Mutating a nanobody against a Bacillus DUF2187 protein

The target was a DUF2187 domain-containing protein from Bacillus: MQAKIGETIVFERDGMEITGIVIKKYERSILIEIVTVMGGDFPYDRTVVNHKKYRLCIDKNKWETFYV

The binder, numbered sequentially along its chain, began as this nanobody: QVQLVESGGGLVQAGDSLRLSCAASGRTFGEGPMGWFRQALGKEREFVAVINWSAIFTYYTDSVKGRFTISRDNAKNTVYLQMNSLKPEDTAVYYCARRAPGKAGYFYSPSAYAYWGQGTQVTVSS

Folding the sequences together gives this model.
């Protein structure tokens, strides 16, 4: 399954959990704009993620429950 | 280095509207999320709204949904908060903030933001 432009995705890299917004699609990957990083420092505002390496972030309401 | 300057605060009556602006300068303004936070007297700073660089993603705390709108004009390096149907509970100092690469945390956490403005006071009388 492939994310669409504007969808929120989550992936893991180097022990970090990273969420981002899809801003461009490629044949094998997506370009995302990073919104949240947990578990470390990620020194970029954007990155490319292979379609096999991310999941859709489908429960946005948990953001509110967890902290608000 | 990033500098953020808020403006547009003031004293208004319940039901009025205000538009806050956050003018940013520096290399990193145009590449990452910007947020608005507020701090009422005697309380902790709390999340209000966030917008990412491309403006595709916006998110609001529940108490302002449908009343507040965050937007940005990347050509002017400026983020806006349109506040409609203001309530006395909205009274606070409003801060804009910029996420820096390398900061851990969720977008609604103040710890995820490296750069902060000085704040602008919004007072809503009943």
């Amino acid at each position: 399954m492939q994310a669409k432009i504007g969808e929120t995705i989550v992936f893991e890299r180097d022990g970090m959990e990273i969420t981002g917004i899809v801003i461009k699609k490629y044949e094998r990957s997506i370009l995302i704009e990073i919104v949240t990083v947990m578990g470390g420092d990620f020194p970029y505002d954007r990155t490319v993620v292979n379609h096999k390496k991310y999941r859709l972030c489908i429960d946005k309401n948990k953001w509110e429950t967890f902290y608000v | 280095q990033v500098q953020l300057v808020e403006s547009g605060g003031g004293l208004v009556q319940a039901g009025d509207s205000l538009r806050l602006s956050c003018a940013a300068s520096g290399r990193t303004f145009g590449e990452g999320p910007m947020g608005w936070f507020r701090q009422a007297l005697g309380k902790e700073r709390e999340f209000v709204a966030v917008i990412n660089w491309s403006a595709i993603f916006t998110y609001y705390t529940d108490s302002v949904k449908g009343r507040f709108t965050i937007s940005r004009d990347n050509a002017k390096n400026t983020v806006y908060l349109q506040m409609n149907s203001l309530k006395p509970e909205d009274t606070a100092v409003y801060y804009c903030a910029r996420r820096a690469p390398g900061k851990a945390g969720y977008f609604y956490s103040p710890s995820a933001y490296a750069y902060w403005g000085q704040g602008t006071q919004v007072t809503v009388s009943s």

Nothing was measured in the laboratory; every structure and every effect on binding is a model's prediction.

The first variant carried I56->L/Y108->F. According to the structural model, the pair increased binding to the target. The starting nanobody could not be placed reliably, but now L56 in CDR2 rested on target strand residues G6 and I21, and F108 in CDR3 met target helix residues W63, F66 and Y67. Nonpolar side chains plausibly suited both patches, though neither mutation was tried alone. This variant became the working design.

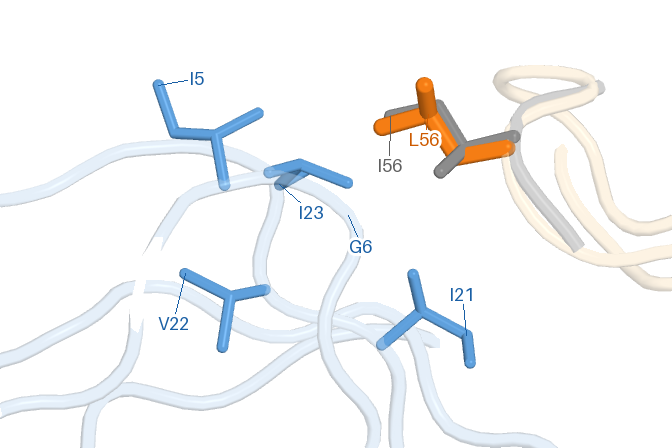
Binder mutation I56->L near target G6 and I21, with the old side chain gray, the new one orange and target residues blue. Here and below, any dashes link polar atoms that lie close in one sampled model; the text counts only contacts that most of the models share.

With P33->Y/F57->Y, predicted binding weakened sharply. Binder P33 in CDR1 had only grazed target I34 and V35, while binder F57 in CDR2 had lain against target I21 and V35. The variant had no dependable binding geometry. Bulk at position 33 or a hydroxyl against the nonpolar strands could have been responsible, and both mutations were dropped.

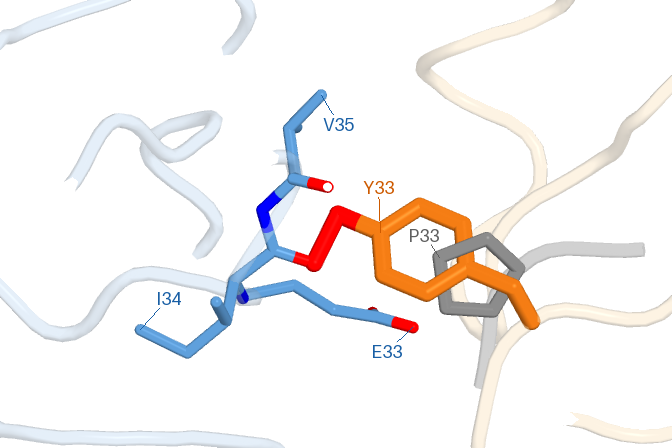
Binder mutation P33->Y beside target E33, I34 and V35.

If tested, P33->L would be expected to come out about level with the working design. Leucine packed against target V35, which proline had only brushed, but the closer contact brought no evident gain. Proline was retained.

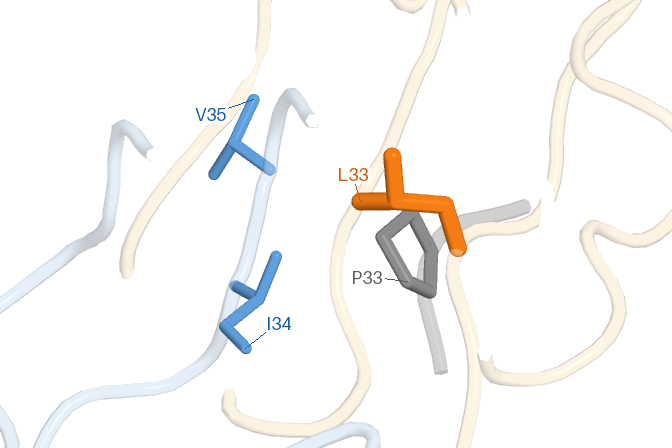
Binder mutation P33->L beside target I34 and V35.

The model indicated that P101->F decreased binding. Binder P101 in CDR3 had nestled against the target loop at P43, Y44 and D45, and with phenylalanine the nanobody's placement became uncertain. A large aromatic ring probably fitted poorly so close to the loop, and the mutation was set aside.

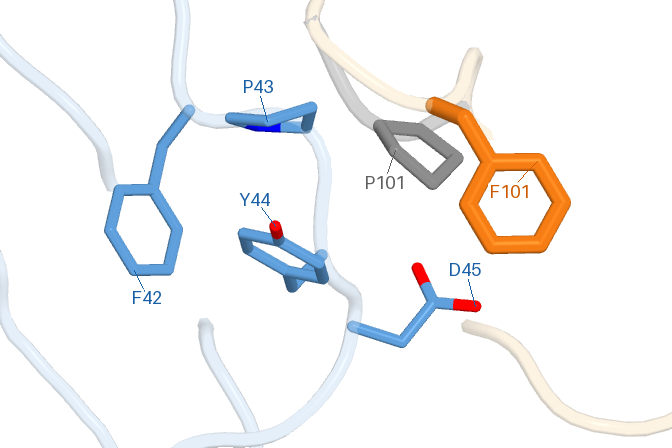
Binder mutation P101->F at the target loop from F42 to D45.

With G102->H/Y106->H, modelled binding weakened. Binder G102 had formed a backbone-to-backbone hydrogen bond with target F42, and binder Y106 had sat among target T36, M38, W63 and F66. No reliable complex emerged afterward. A side chain at 102 may have disturbed the backbone pairing, or the polar histidine at 106 may have suited its largely nonpolar surroundings less well. Neither was kept.

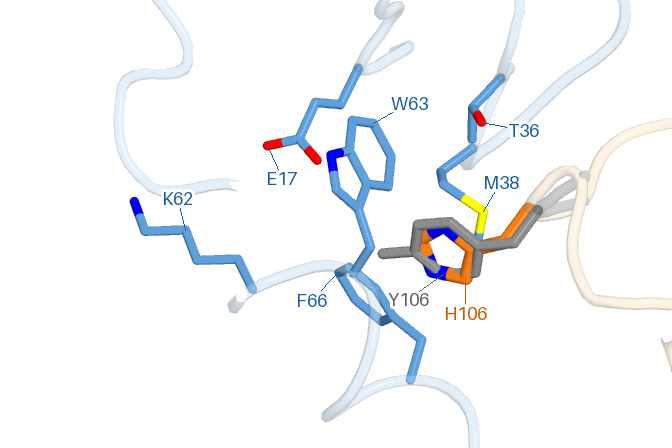
Binder mutation Y106->H among target T36, M38, W63 and F66.

In a test, F57->S/F108->Y would be expected to fall far behind the working design. Binder F57 had covered target I21 and V35, and binder F108 had touched the aromatic residues of the target helix; the variant could not be positioned with confidence. Serine removed most of a hydrophobic side chain, a plausible cause, but its effect was not separated from the return to tyrosine at 108. Both phenylalanines stayed.

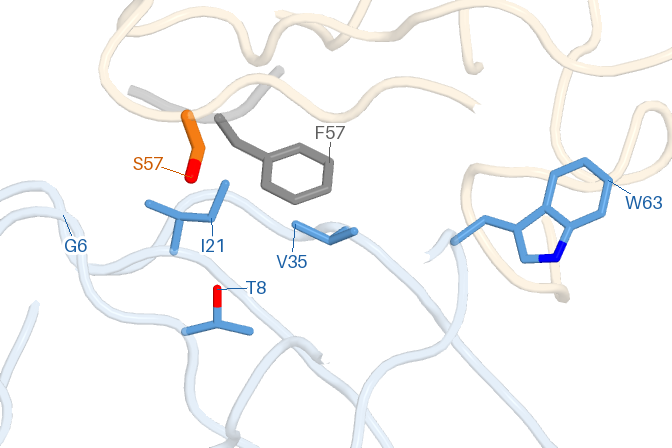
Binder mutation F57->S near target I21, V35 and W63.

According to the model, W53->F increased binding. Tryptophan in binder CDR2 had packed against target E33 and shared a backbone hydrogen bond with it. Phenylalanine kept the bond and gave up the packing, while target V35 gained contact with binder P33 and lost it with binder F107. The smaller ring may have let the loops settle more comfortably, although the contacts did not clearly explain the gain. F53 entered the working design.

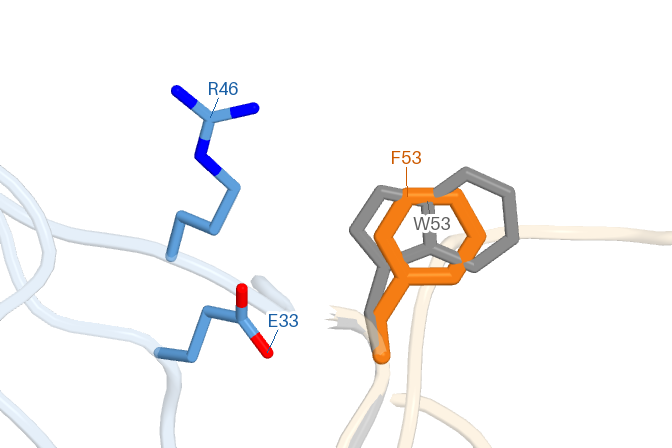
Binder mutation W53->F near target E33 and R46.

With P101->G, computed binding fell steeply. Where proline had pressed against target P43, Y44 and D45, glycine merely skimmed the loop. Binder P33 also lost its contact with target V35, and binder F108 its contact with target W63. In this sequence, removing proline's ring and rigidity apparently loosened the wider interface with nothing in return. The mutation was not adopted.

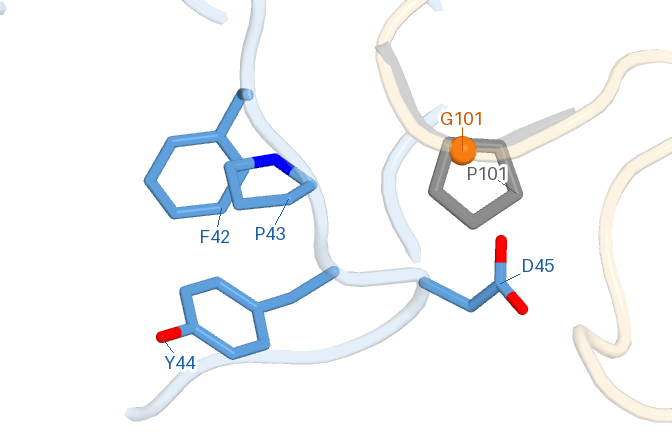
Binder mutation P101->G beside target F42, P43, Y44 and D45.

Put to a test, P33->L/P101->G would be predicted to trail the working design. Glycine again made only light contact with the target loop. Binder L33, however, held on to target V35, binder F107 regained that residue, and binder N52 packed against target E33. The setback was smaller than with glycine alone, suggesting that leucine partly compensated by supporting the contacts on the strand. The working design was unchanged.

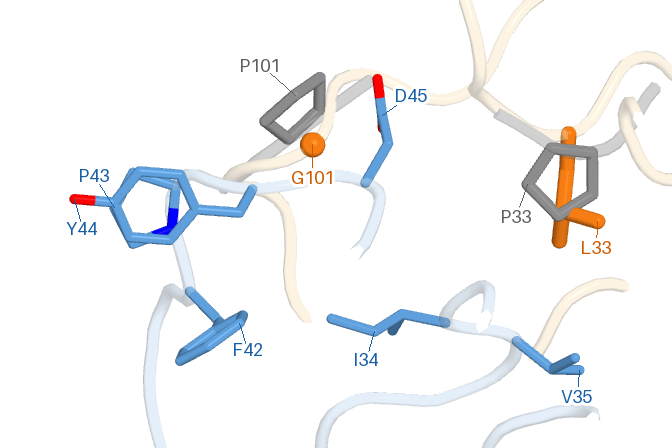
Binder mutations P33->L/P101->G with target I34, V35 and F42 through D45.

The structural model showed F107->P greatly decreasing binding. Binder F107 in CDR3 had leaned on target W63, and with proline no convincing arrangement was found. Proline both removed a large hydrophobic side chain and restricted the backbone, and either effect could have mattered. It was discarded.

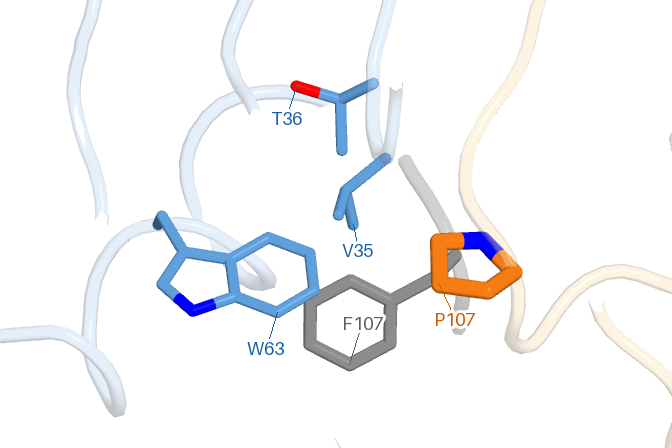
Binder mutation F107->P near target V35, T36 and W63.

With P33->L/N52->S, predicted binding improved. Leucine touched target V35 as proline had, and serine preserved asparagine's hydrogen bond to target E33. Binder F107 picked up target V35, although binder F53 lost its backbone bond to target E33. The shorter serine may have allowed a closer fit, but leucine had been tried alone only in an earlier sequence, so the credit could not be divided. Both mutations were carried forward.

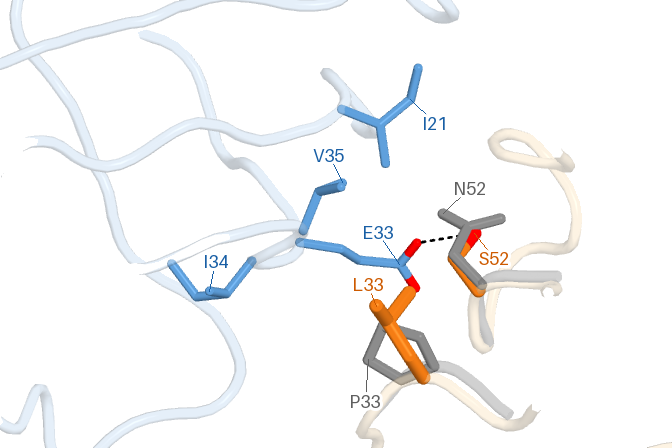
Binder mutations P33->L/N52->S near target I21, E33, I34 and V35.

If tested, P101->G/F108->Y/A112->V would be expected to come out ahead of the working design. This time binder G101 replaced proline's packing with a backbone hydrogen bond to target D45. Binder residue 108 shifted from target Y67 to E64, and residue 112 had no lasting target contact before or after. Binder R99 exchanged its salt bridge with target D45 for hydrogen bonds to the backbone of target I34 and V35, and binder F53 recovered its bond to target E33. Meanwhile, binder L33 and Y59 let go of target V35 and Y67, respectively.

Glycine's flexibility thus seemed acceptable when the surrounding sequence supported new hydrogen bonds, and costly when it did not. No single mutation could claim the gain, and all three joined the working design.

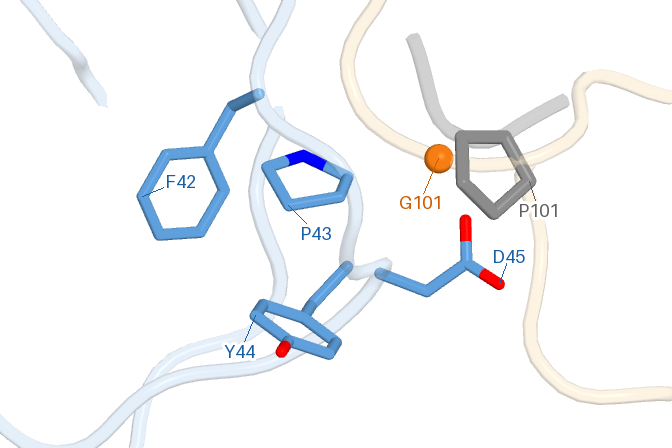
Binder mutation P101->G against the target loop from F42 to D45.

According to the model, F53->I/G105->P decreased binding severely. Isoleucine kept the backbone bond to target E33. Binder G105, however, had paired its backbone with that of target V37, which proline scarcely reached. Binder A104 also lost target G40 and D41, and binder E31 lost its salt bridge with target R46. Proline has no amide hydrogen to donate and allows few conformations, making it the likelier cause, though it was not tried alone. The variant was rejected.

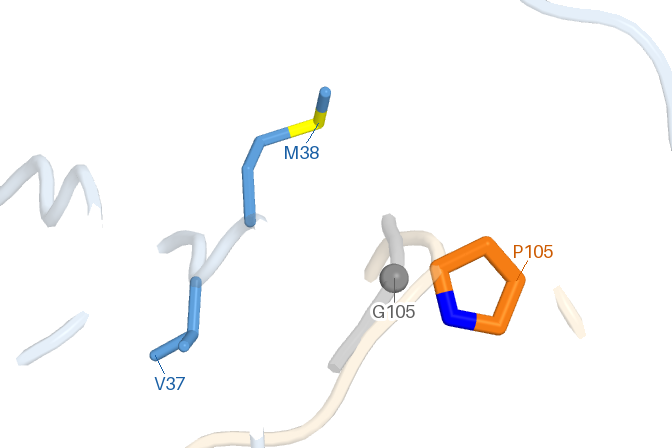
Binder mutation G105->P beside target V37 and M38.

With G101->T/A104->K, modelled binding declined. Threonine packed against target P43, Y44 and D45 and hydrogen-bonded to D45, while lysine kept alanine's contacts with target G40 and D41. Binder L33 regained target V35, and binder R98 formed a salt bridge with target D45. Yet binder R99 lost its bonds to the backbone of target I34 and V35, and binder G102 lost its backbone pairing with target Y44. Those bonds may have been worth more than the added contacts. Neither mutation was retained.

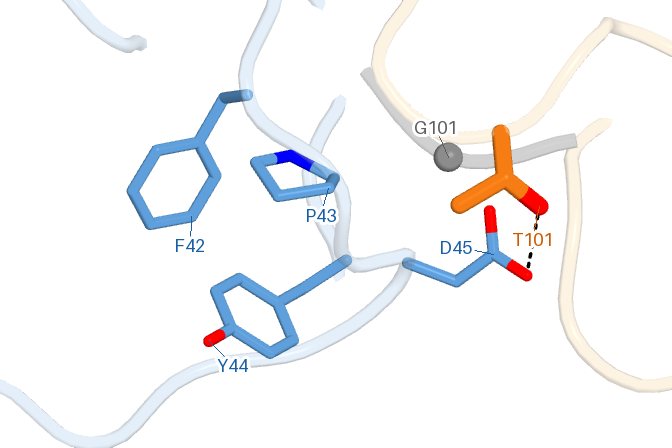
Binder mutation G101->T beside target P43, Y44 and D45.

In a test, L56->V/F57->M would be predicted to land far behind the working design. Valine touched target I21 and I23, where leucine had by then touched only I23. Methionine kept phenylalanine's contacts with target I21 and W63 but missed V35. The bonds from binder R99 to target I34 and from binder G102 to target Y44 also disappeared. Slimmer side chains in CDR2 may have braced the nanobody less well, unsettling CDR3, so L56 and F57 stayed.

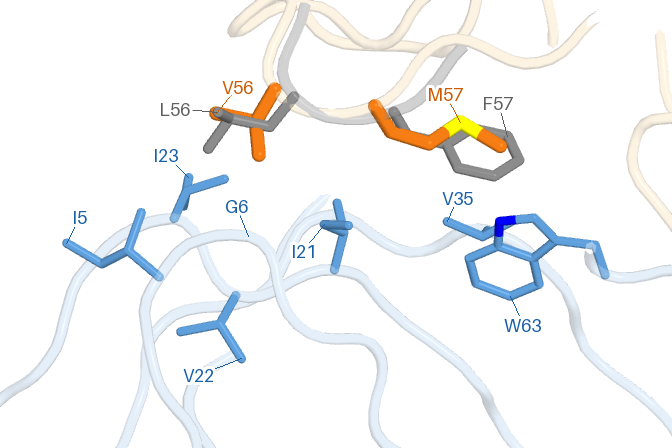
Binder mutations L56->V/F57->M near target I21, I23, V35 and W63.

The model indicated that F29->L/F107->L increased binding. Binder residue 29 in CDR1 made no persistent target contact in either form. Binder L107 kept phenylalanine's packing on target V35 and T36 but traded W63 for V68, the last residue of the target chain, with which it also formed a backbone-to-backbone hydrogen bond. Binder Y59 likewise moved from target W63 to V68, binder Y106 gained V68, and binder L56 regained target I21. The smaller side chain at 107 may have made room for the chain end, although an indirect effect of L29 could not be excluded. Both were kept.

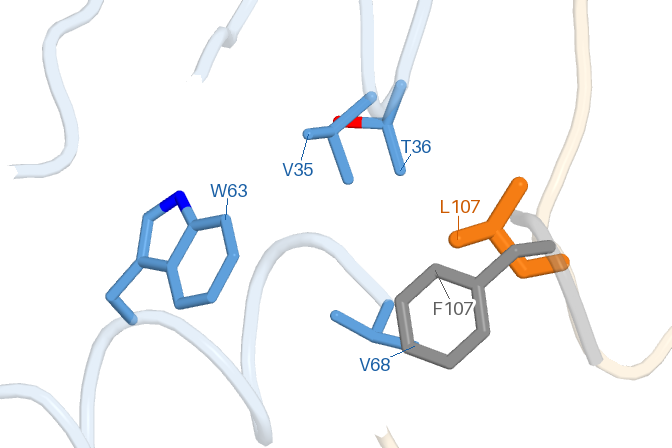
Binder mutation F107->L among target V35, T36, W63 and V68.

That variant was the best overall, with a confidently modelled interface and predicted binding far better than at the start: QVQLVESGGGLVQAGDSLRLSCAASGRTLGEGLMGWFRQALGKEREFVAVISFSALFTYYTDSVKGRFTISRDNAKNTVYLQMNSLKPEDTAVYYCARRAGGKAGYLYSPSVYAYWGQGTQVTVSS

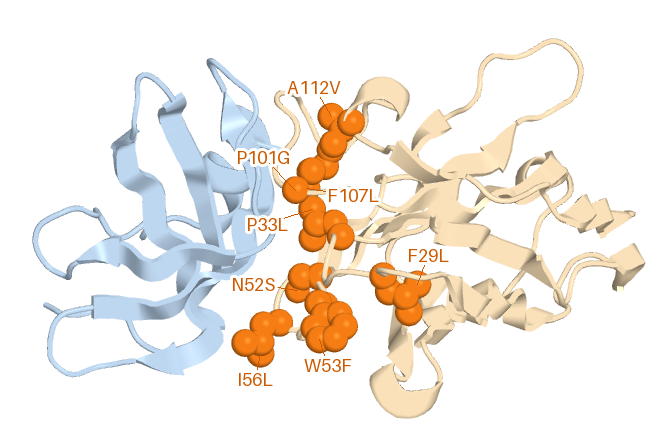
The whole final complex, with the target pale blue, the binder pale orange and side chains that differ from the start as orange spheres.

Taken together, the predictions favored a binder that covered the target's nonpolar surfaces and hydrogen-bonded to its exposed backbone. In CDR2, this meant leucine at 56 and phenylalanine at 57 over target I21, I23, V35 and W63. Target E33 was held by the small hydroxyl side chains of binder S52 and S54 and by a backbone bond at 53, where phenylalanine was preferred to tryptophan. Binder Y59, Y106, L107 and Y108 supplied aromatic and aliphatic packing around target V68, while binder E31 and K103 offered opposite charges to target R46 and D41.

Along CDR3, the predictions favored R99 reaching the backbone of target I34 and V35, followed by small residues. Binder G101, G102, A104 and G105 made backbone hydrogen bonds along the target from V37 to D45, although glycine at 101 succeeded only alongside other mutations and was far worse than proline when introduced alone. The clearest things to avoid were phenylalanine at 101 and proline at 107. On the less certain evidence of combined mutations, the predictions also disfavored replacing F57, placing proline at 105, and gaining side-chain contacts at the expense of bonds to the target's backbone.